# Redesigning a minibinder against an AAA+ ATPase domain: R48, F52, S59, S60 and their neighbours

The target is an AAA+ ATPase domain-containing protein from the sea anemone *Exaiptasia diaphana*, and the sequence may be only one domain of it. The binder is a 94-residue helical minibinder. Nothing here was tested at the bench: the structures and every effect on binding are a model's predictions.

Target sequence: MANLANGEWLKRNQNLLITGPTGCGKTYLACAIGNHACRQGLSVSYYRAPRLFEALTIAHANGTYQRLIKSIAKSKLLIIDDWGLDQLSSSHRTDLLEIMEDRHGSSCTLVTSQLPTIQWHESIGDPTLADAILDRLLHNAHKLPLN

Starting design: QRADVERIRAILDELEKTDDKAELRRLMAELFRLVKRLFPDDDDPDYRPFRFAYQYFTSSFGPGSSSSDEALPILKFFVEFMRDGLRSFAERLA

The predicted pose of the binder on its target:
């Protein structure tokens, strides 16, 4: 908790995983953290998970995928809110892996979810892609379970 | 430029008072039209607080969006964040 408050995880390119039941304040906390990062001059991108995957689907269809991926890669902090309600399509798993690869070691990803992290592998679906995605997302990640 | 800043401030004041989703959508649309006129470069540091707020809004209040009970209080939080960013920008114009 003290390390999160002083912002060292942002400087170290670490990820933050906020879990807890619906309505416990995960979105509030994520947005407050994003606000703080913006005030420090860091770029922040925010997506609710279903809207991110919808945007990726549209970007593939209209030829703007590389522009969207580049924009996501440039953000120092990417917030993915409300992760894990539906199993991902094959295309979305591949897109998510590309996002995580681009960001690994160079930027920070904050994920909120009502699912405990132990359930995320099954939620992703494909064991090989789930392993690859979670290796990047969970590596040196800070976990913050809320009640 | 000064007119746009003053209009954006007035819209932020209205957003603080308004709870109606249709009104919020209309005000946010006008706001971001003016904000983009003021900050046309997506990479402008002065645009960053507005860009974050816009991404939250479109995810939570856009067409076809299902908003939670949290969405309105969080939007009001973003209104204050945008107001602070606008104030800082306006001070540098003087």
């Amino acid at each position: 908790m003290a390390n999160l408050a002083n912002g060292e995880w942002l400087k170290r390119n670490q990820n933050l995983l906020i879990t807890g039941p619906t309505g416990c304040g995960k979105t509030y906390l994520a947005c407050a953290i994003g606000n703080h990062a913006c005030r420090q001059g860091l770029s922040v991108s925010y997506y609710r998970a279903p809207r991110l995957f919808e945007a990726l689907t549209i970007a593939h269809a209209n030829g703007t995928y590389q522009r969207l991926i580049k924009s996501i890669a440039k953000s120092k902090l990417l917030i993915i809110d409300d992760w894990g309600l539906d199993q991902l399509s094959s295309s979305h798993r591949t897109d998510l892996l590309e996002i995580m690869e681009d960001r690994h070691g160079s930027s920070c990803t904050l994920v909120t979810s009502q699912l405990p992290t132990i359930q995320w592998h099954e939620s992703i679906g494909d064991p090989t892609l789930a392993d690859a995605i979670l290796d990047r997302l969970l590596h040196n990640a800070h976990k913050l379970p809320l009640n | 430029q000064r007119a746009d800043v003053e209009r954006i401030r007035a819209i932020l004041d209205e957003l603080e008072k308004t709870d109606d989703k249709a009104e919020l959508r209309r005000l946010m649309a006008e706001l971001f039209r003016l904000v983009k006129r003021l900050f046309p470069d997506d990479d402008d540091p002065d645009y960053r607080p507005f860009r974050f707020a816009y991404q939250y809004f479109t995810s939570s209040f856009g067409p076809g969006s299902s908003s939670s009970d949290e969405a309105l209080p969080i939007l009001k939080f973003f209104v204050e964040f945008m107001r602070d960013g606008l104030r800082s920008f306006a001070e540098r114009l003087a």

In the starting model, two binder helices did most of the work. Helix 3 lay against the target strand V44 to R48 and the neighbouring target helix. Its F52 sat in the middle, against C31, G34, N35, C38, V44, Y46 and I79. Around it, Q55 and Y56 met Y46, R51 hydrogen-bonded to S45 and the backbone of V44, and R48 hydrogen-bonded to the backbone of G41. Helix 4 ran along the target helix from T27 to R39, using I74, F77, F78 and F81, with D84 paired to R39. Just before helix 3, D43 formed a salt bridge with target K74.

Each trial below was compared with the baseline, meaning the best design up to that point.

## Trial 1: Q55→F/E70→V

With Q55→F on helix 3 and E70→V on helix 4, the design ranked far lower than the baseline, which stayed in place. Q55 had rested on S45 and Y46 and hydrogen-bonded to Y46's backbone; E70 had only grazed the target near T27 and Y28. The model could not place the variant reliably. Phenylalanine's side chain cannot make that hydrogen bond, which may have hurt, but the two mutations were never separated.

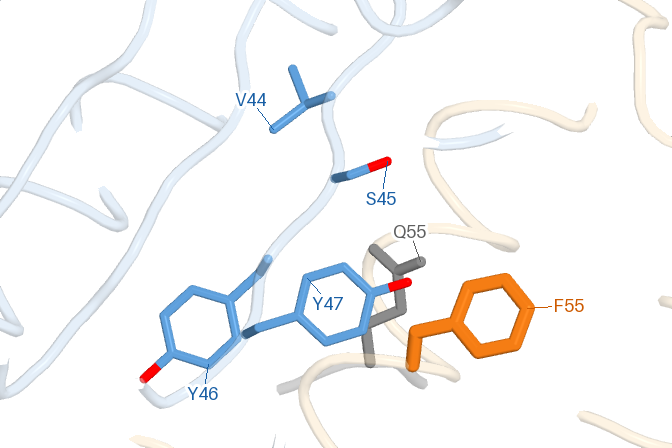
Close-up of Q55→F laid onto the earlier design's pose, with the old side chain in gray, the new one in orange and target residues V44, S45, Y46 and Y47 in blue. The close-ups each come from a single predicted structure, whose polar contacts are dashed; some don't hold up in repeat predictions, and the text doesn't count them.

## Trial 2: R48→L/I74→F

Combining R48→L on helix 3 with I74→F on helix 4 was predicted to bind far more weakly, so the baseline was kept. R48 had hydrogen-bonded to the backbone of target G41, while I74 had sat against T27, Y28 and C31. Neither replacement was given a dependable position. The larger phenylalanine may have fitted poorly where isoleucine had been, though the leucine could equally be to blame.

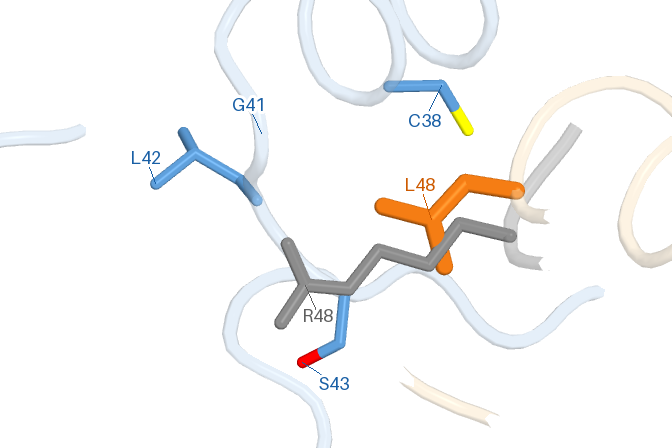
Close-up of R48→L, with target residues C38, G41, L42 and S43.

## Trial 3: F78→Q

F78→Q, on helix 4, scored level with the baseline, and the baseline was retained. The phenylalanine had touched C31; the glutamine instead hydrogen-bonded to target N35. Binder R48 also picked up a contact with C38. A plausible reading is that a polar partner for polar N35 made up for the lost nonpolar contact.

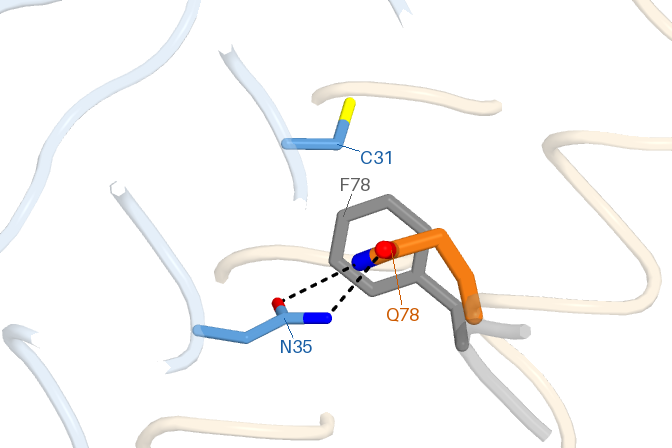
Close-up of F78→Q, with target residues C31 and N35.

## Trial 4: V35→L

V35→L, on helix 2, made essentially no difference to the ranking, and the baseline did not change. Neither valine nor leucine had a lasting contact with the target. Swapping one nonpolar side chain for a slightly larger one, away from the interface, probably left the binding surface much as it was.

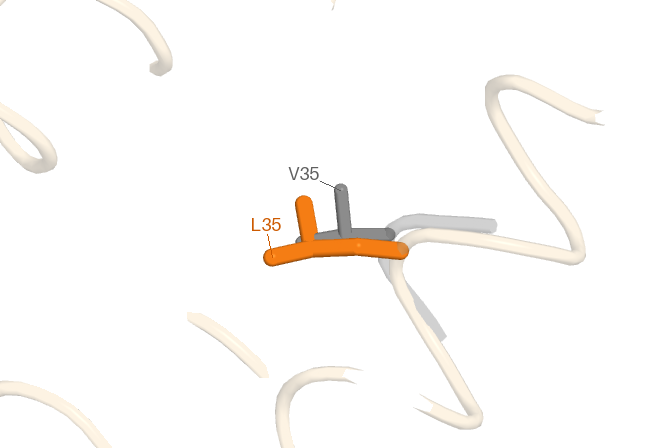
Close-up of V35→L, where no target residue is close enough to be drawn.

## Trial 5: S59→Y

S59→Y, on helix 3, ranked far below the baseline and was not carried forward. The serine had fitted against target Y46 and R48. The tyrosine reached Y47, R48 and R51 instead, but the binder shifted in the model and F81 lost its contact with C38. Tyrosine is much bulkier than serine, so it was probably too large for this close-fitting spot: it gained neighbours of its own while disturbing the rest.

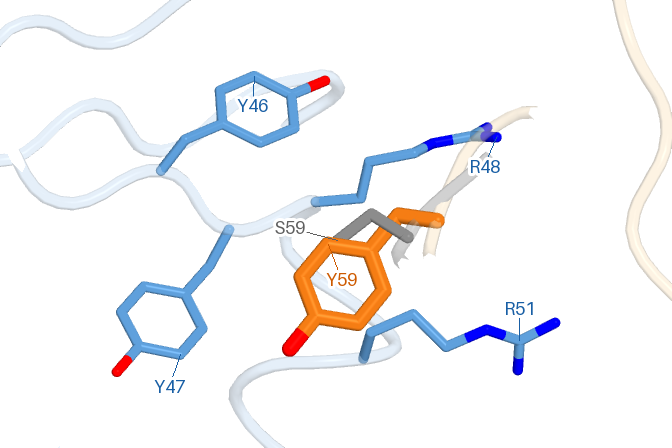
Close-up of S59→Y, with target residues Y46, Y47, R48 and R51.

## Trial 6: G85→A

G85→A, near the end of helix 4, was predicted to bind more tightly than the baseline and became the new one. Neither glycine nor alanine made a steady contact with the target, so the contacts do not explain the gain. Alanine generally favors a helix more than glycine does, and a steadier helix 4 is a reasonable guess.

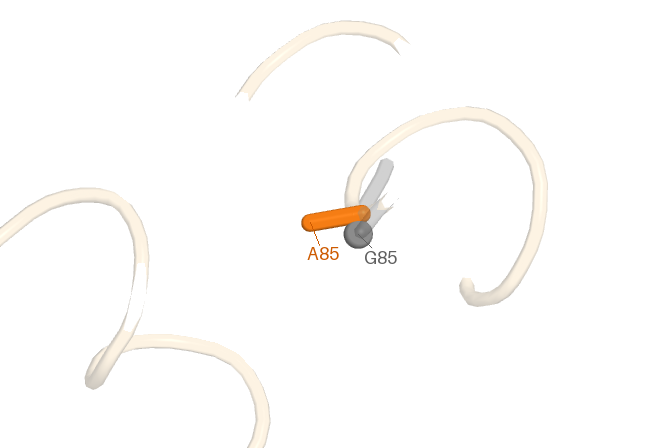
Close-up of G85→A, where no target residue is close enough to be drawn.

## Trial 7: Y56→E/F78→M

Y56→E on helix 3 together with F78→M on helix 4 fell far below the baseline, which still carried G85→A alone. Y56 had lain against C31 and Y46, and F78 against C31. The model offered no believable placement for the variant. Putting a negative charge where an aromatic ring had met C31 and Y46 may have been costly, but the methionine was changed at the same time and cannot be cleared.

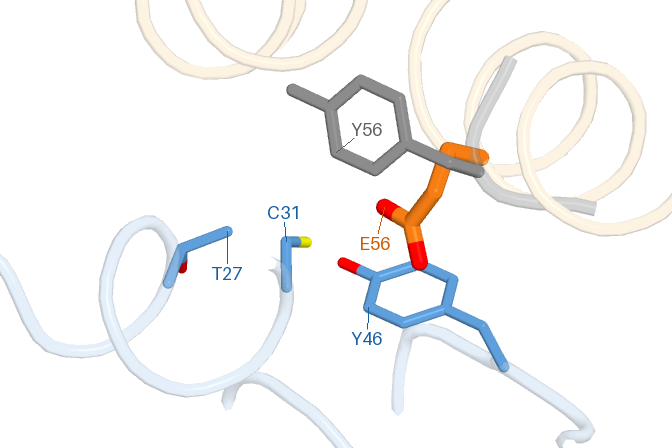
Close-up of Y56→E laid onto the earlier design's pose, with target residues T27, C31 and Y46.

## Trial 8: R48→P

R48→P, at the start of helix 3, ranked lower than the baseline, so arginine stayed. In this baseline R48 both hydrogen-bonded to the backbone of G41 and rested on S43. Proline kept only a faint touch on C38, and the nearby salt bridge between binder D43 and target K74 disappeared too. The small, nonpolar proline probably left the target's G41 to S43 loop without a partner.

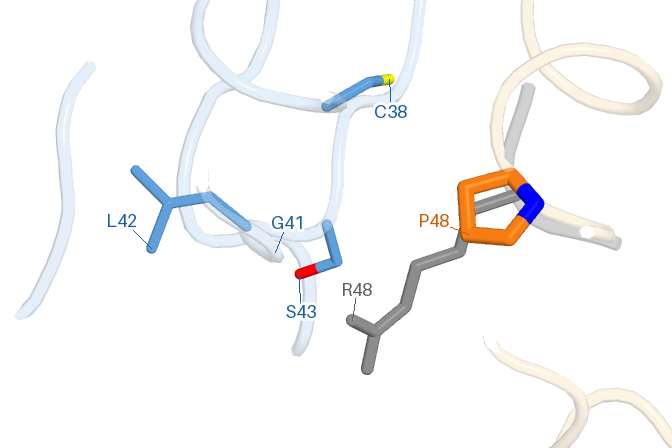
Close-up of R48→P, with target residues C38, G41, L42 and S43.

## Trial 9: R48→H

R48→H, at the same position, scored above the baseline and replaced it, joining G85→A. Histidine gave up the hydrogen bond to G41's backbone but sat against both L42 and S43. Elsewhere, F81 lost its contact with target R39. The hydrogen bond was evidently not essential in the model; a flat ring resting on the loop may have suited it better than the long, charged arginine.

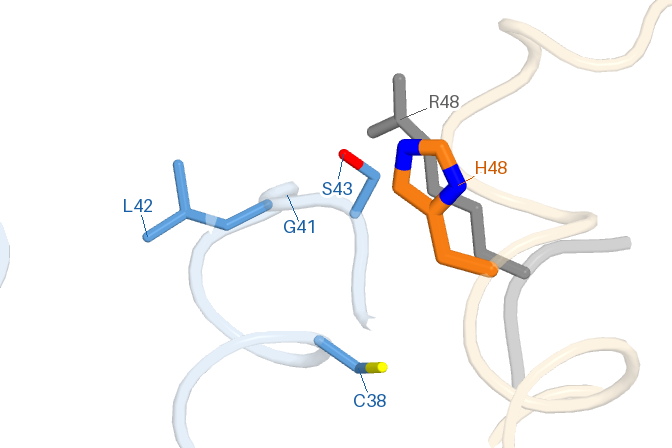
Close-up of R48→H, with target residues C38, G41, L42 and S43.

## Trial 10: P45→H/F52→Q

P45→H and F52→Q, both on helix 3, left the design ranked far lower, and the baseline held. P45 had only brushed G41, whereas F52 had been buried among C31, G34, C38, V44, Y46 and I79. The variant had no pose worth trusting. Polar glutamine is a poor match for that largely nonpolar pocket, which makes F52→Q the likelier culprit, though the pair was not split.

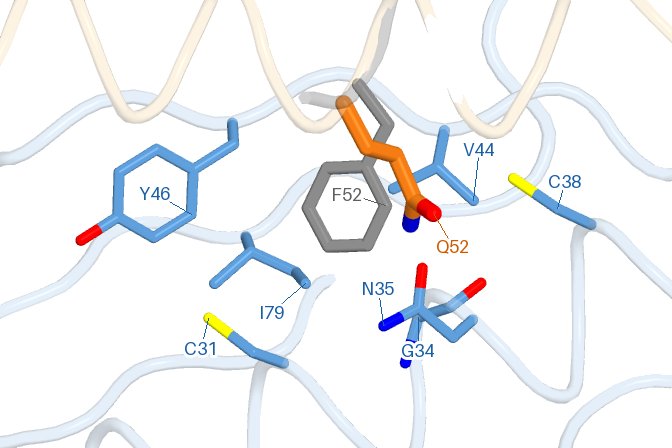
Close-up of F52→Q laid onto the earlier design's pose, with target residues C31, G34, N35, C38, V44, Y46 and I79.

## Trial 11: S60→W

S60→W, near the end of helix 3, came out about even with the baseline and was not adopted. Serine had hardly met target R48. Tryptophan lay against R48 and hydrogen-bonded to Y46, yet the extra contact brought no predicted gain. One possibility is that its large, mostly nonpolar ring was a middling match for a charged neighbourhood.

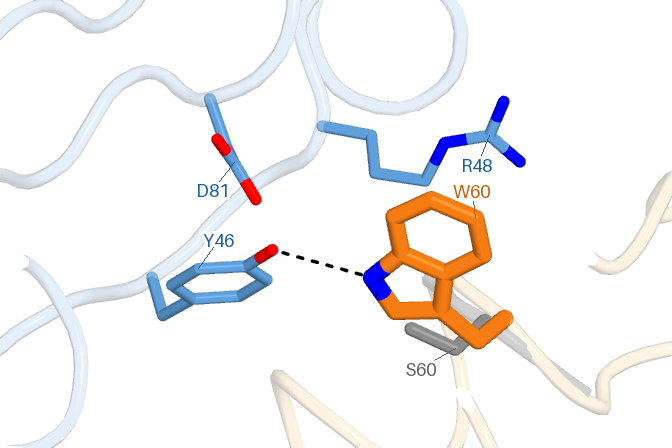
Close-up of S60→W, with target residues Y46, R48 and D81.

## Trial 12: D43→T

D43→T, in the loop before helix 3, was predicted to bind about as well as the baseline, which remained unchanged. Uncharged threonine could not keep the salt bridge with K74 and made no steady contact of its own. Meanwhile H48 gained C38, F78 gained N35, and F81 exchanged C38 for R39, while F77 let go of C31 and N35. The salt bridge apparently contributed little, or these small rearrangements offset its loss.

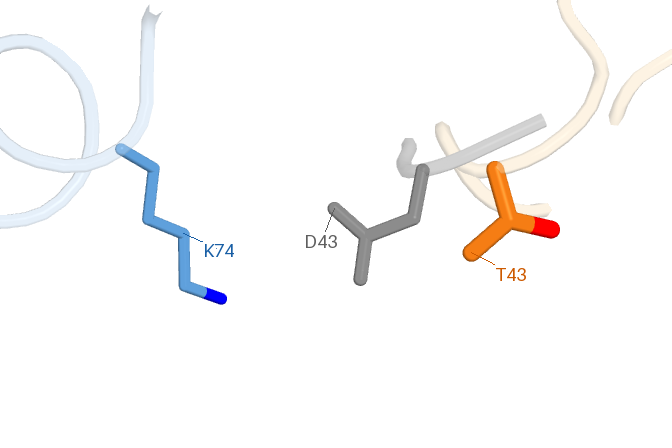
Close-up of D43→T, with target residue K74.

## Trial 13: S60→R/F78→Q

S60→R on helix 3 with F78→Q on helix 4 ranked higher than the baseline and took its place, alongside G85→A and R48→H. R60 formed salt bridges with target D81 and D82 and hydrogen bonds with T27 and Y46. It also lay along R48, despite the like charge. Q78 kept C31 and hydrogen-bonded to N35.

Opposite charges meeting at D81 and D82 are the likeliest source of the gain. F78→Q alone had been neutral in the starting design, which points the same way, but S60→R was never tried by itself.

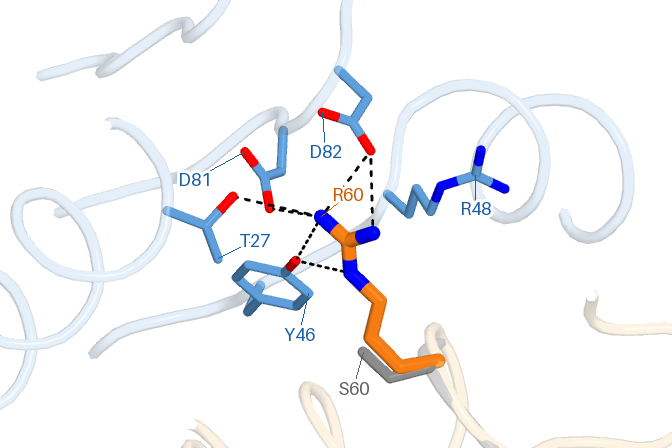
Close-up of S60→R, with target residues T27, Y46, R48, D81 and D82.

## Trial 14: F52→Y/F81→I

F52→Y on helix 3 and F81→I on helix 4 dropped the design far below the baseline, which was kept. Y52 hydrogen-bonded to N35 and to the backbone of C31, but no longer rested on I79. I81 held N35 and R39 but lost C38. New contacts from R51 to S75, E70 to Y28 and D84 to R39 did not rescue the ranking. Tyrosine's added hydroxyl may have sat badly in a mostly nonpolar pocket; the smaller I81 may also have cost something.

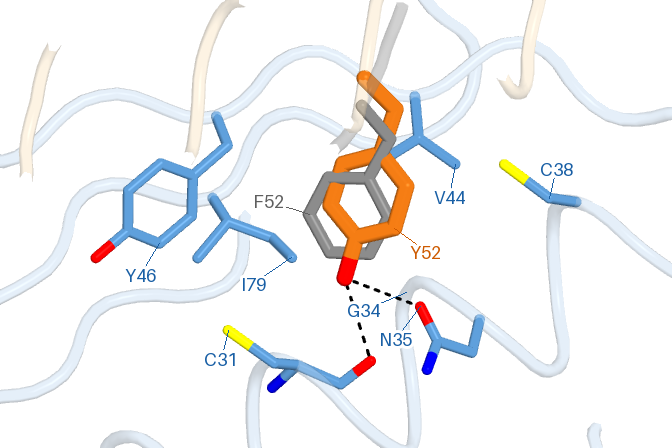
Close-up of F52→Y, with target residues C31, G34, N35, C38, V44, Y46 and I79.

## Trial 15: F52→Y/Y56→M

F52→Y with Y56→M, both on helix 3, was predicted to bind more weakly than the baseline, so neither was carried forward. Y52 again gained hydrogen bonds, to N35 and to the backbones of C31 and N35, and again lost I79. M56 stayed on Y46 but left C31, and H48 lost both C38 and L42. As before, the added hydroxyl may have suited the pocket poorly, but the blame cannot be divided between the two mutations.

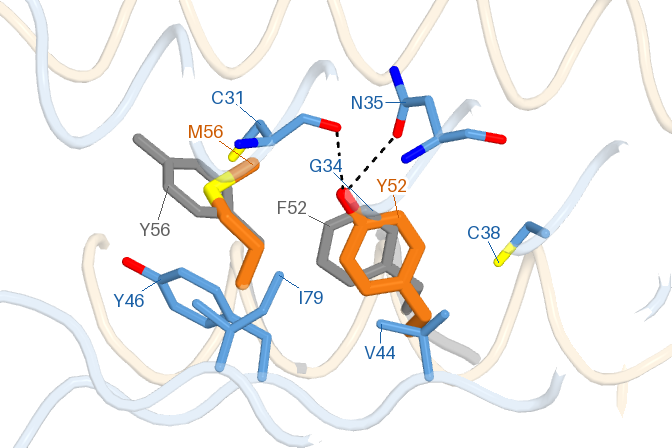
Close-up of F52→Y/Y56→M, with target residues C31, G34, N35, C38, V44, Y46 and I79.

## The final design

The overall best was the design from trial 13, carrying R48→H, S60→R, F78→Q and G85→A. It ranked far above the starting design, and the model was confident of its interface.

Final design: QRADVERIRAILDELEKTDDKAELRRLMAELFRLVKRLFPDDDDPDYHPFRFAYQYFTSRFGPGSSSSDEALPILKFQVEFMRDALRSFAERLA

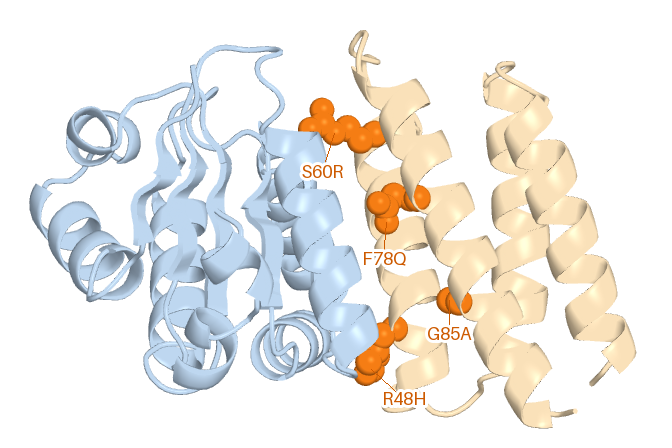
The whole final complex, with the target in pale blue, the binder in pale orange and the side chains that differ from the start as orange spheres.

## What this target wants from a binder

The predictions favor a nonpolar, aromatic centre on helix 3. Position 52 sits deepest, and phenylalanine was never bettered there: glutamine and tyrosine both appeared only in designs that ranked lower, though always with a second mutation. Y56, beside it against C31 and Y46, looks worth keeping on similar, equally unseparated evidence. So does Q55, which pairs with Y46's backbone.

Around that centre, the needs differ. Position 59 favors something small, since tyrosine alone was badly tolerated. Position 48 favors a side chain that rests on the L42 and S43 loop: histidine did best, and proline did worse than arginine. Position 60 faces D81 and D82, where a positive charge looks more useful than a large ring, with the caveat that arginine arrived together with F78→Q.

On helix 4, I74, F77 and F81 supply nonpolar contact along the target helix, and the designs that altered I74 or F81 fell, again in pairs. Position 78 is more forgiving and accepts glutamine facing N35. The D43 salt bridge with K74 appears dispensable. Finally, G85→A is a reminder that a residue touching nothing on the target can still matter, perhaps by steadying its own helix.

What the predictions advise against is polar or charged replacements in the central pocket, bulk at position 59, and counting new contacts as proof of progress: S59→Y, S60→W and F52→Y all gained some without ranking higher.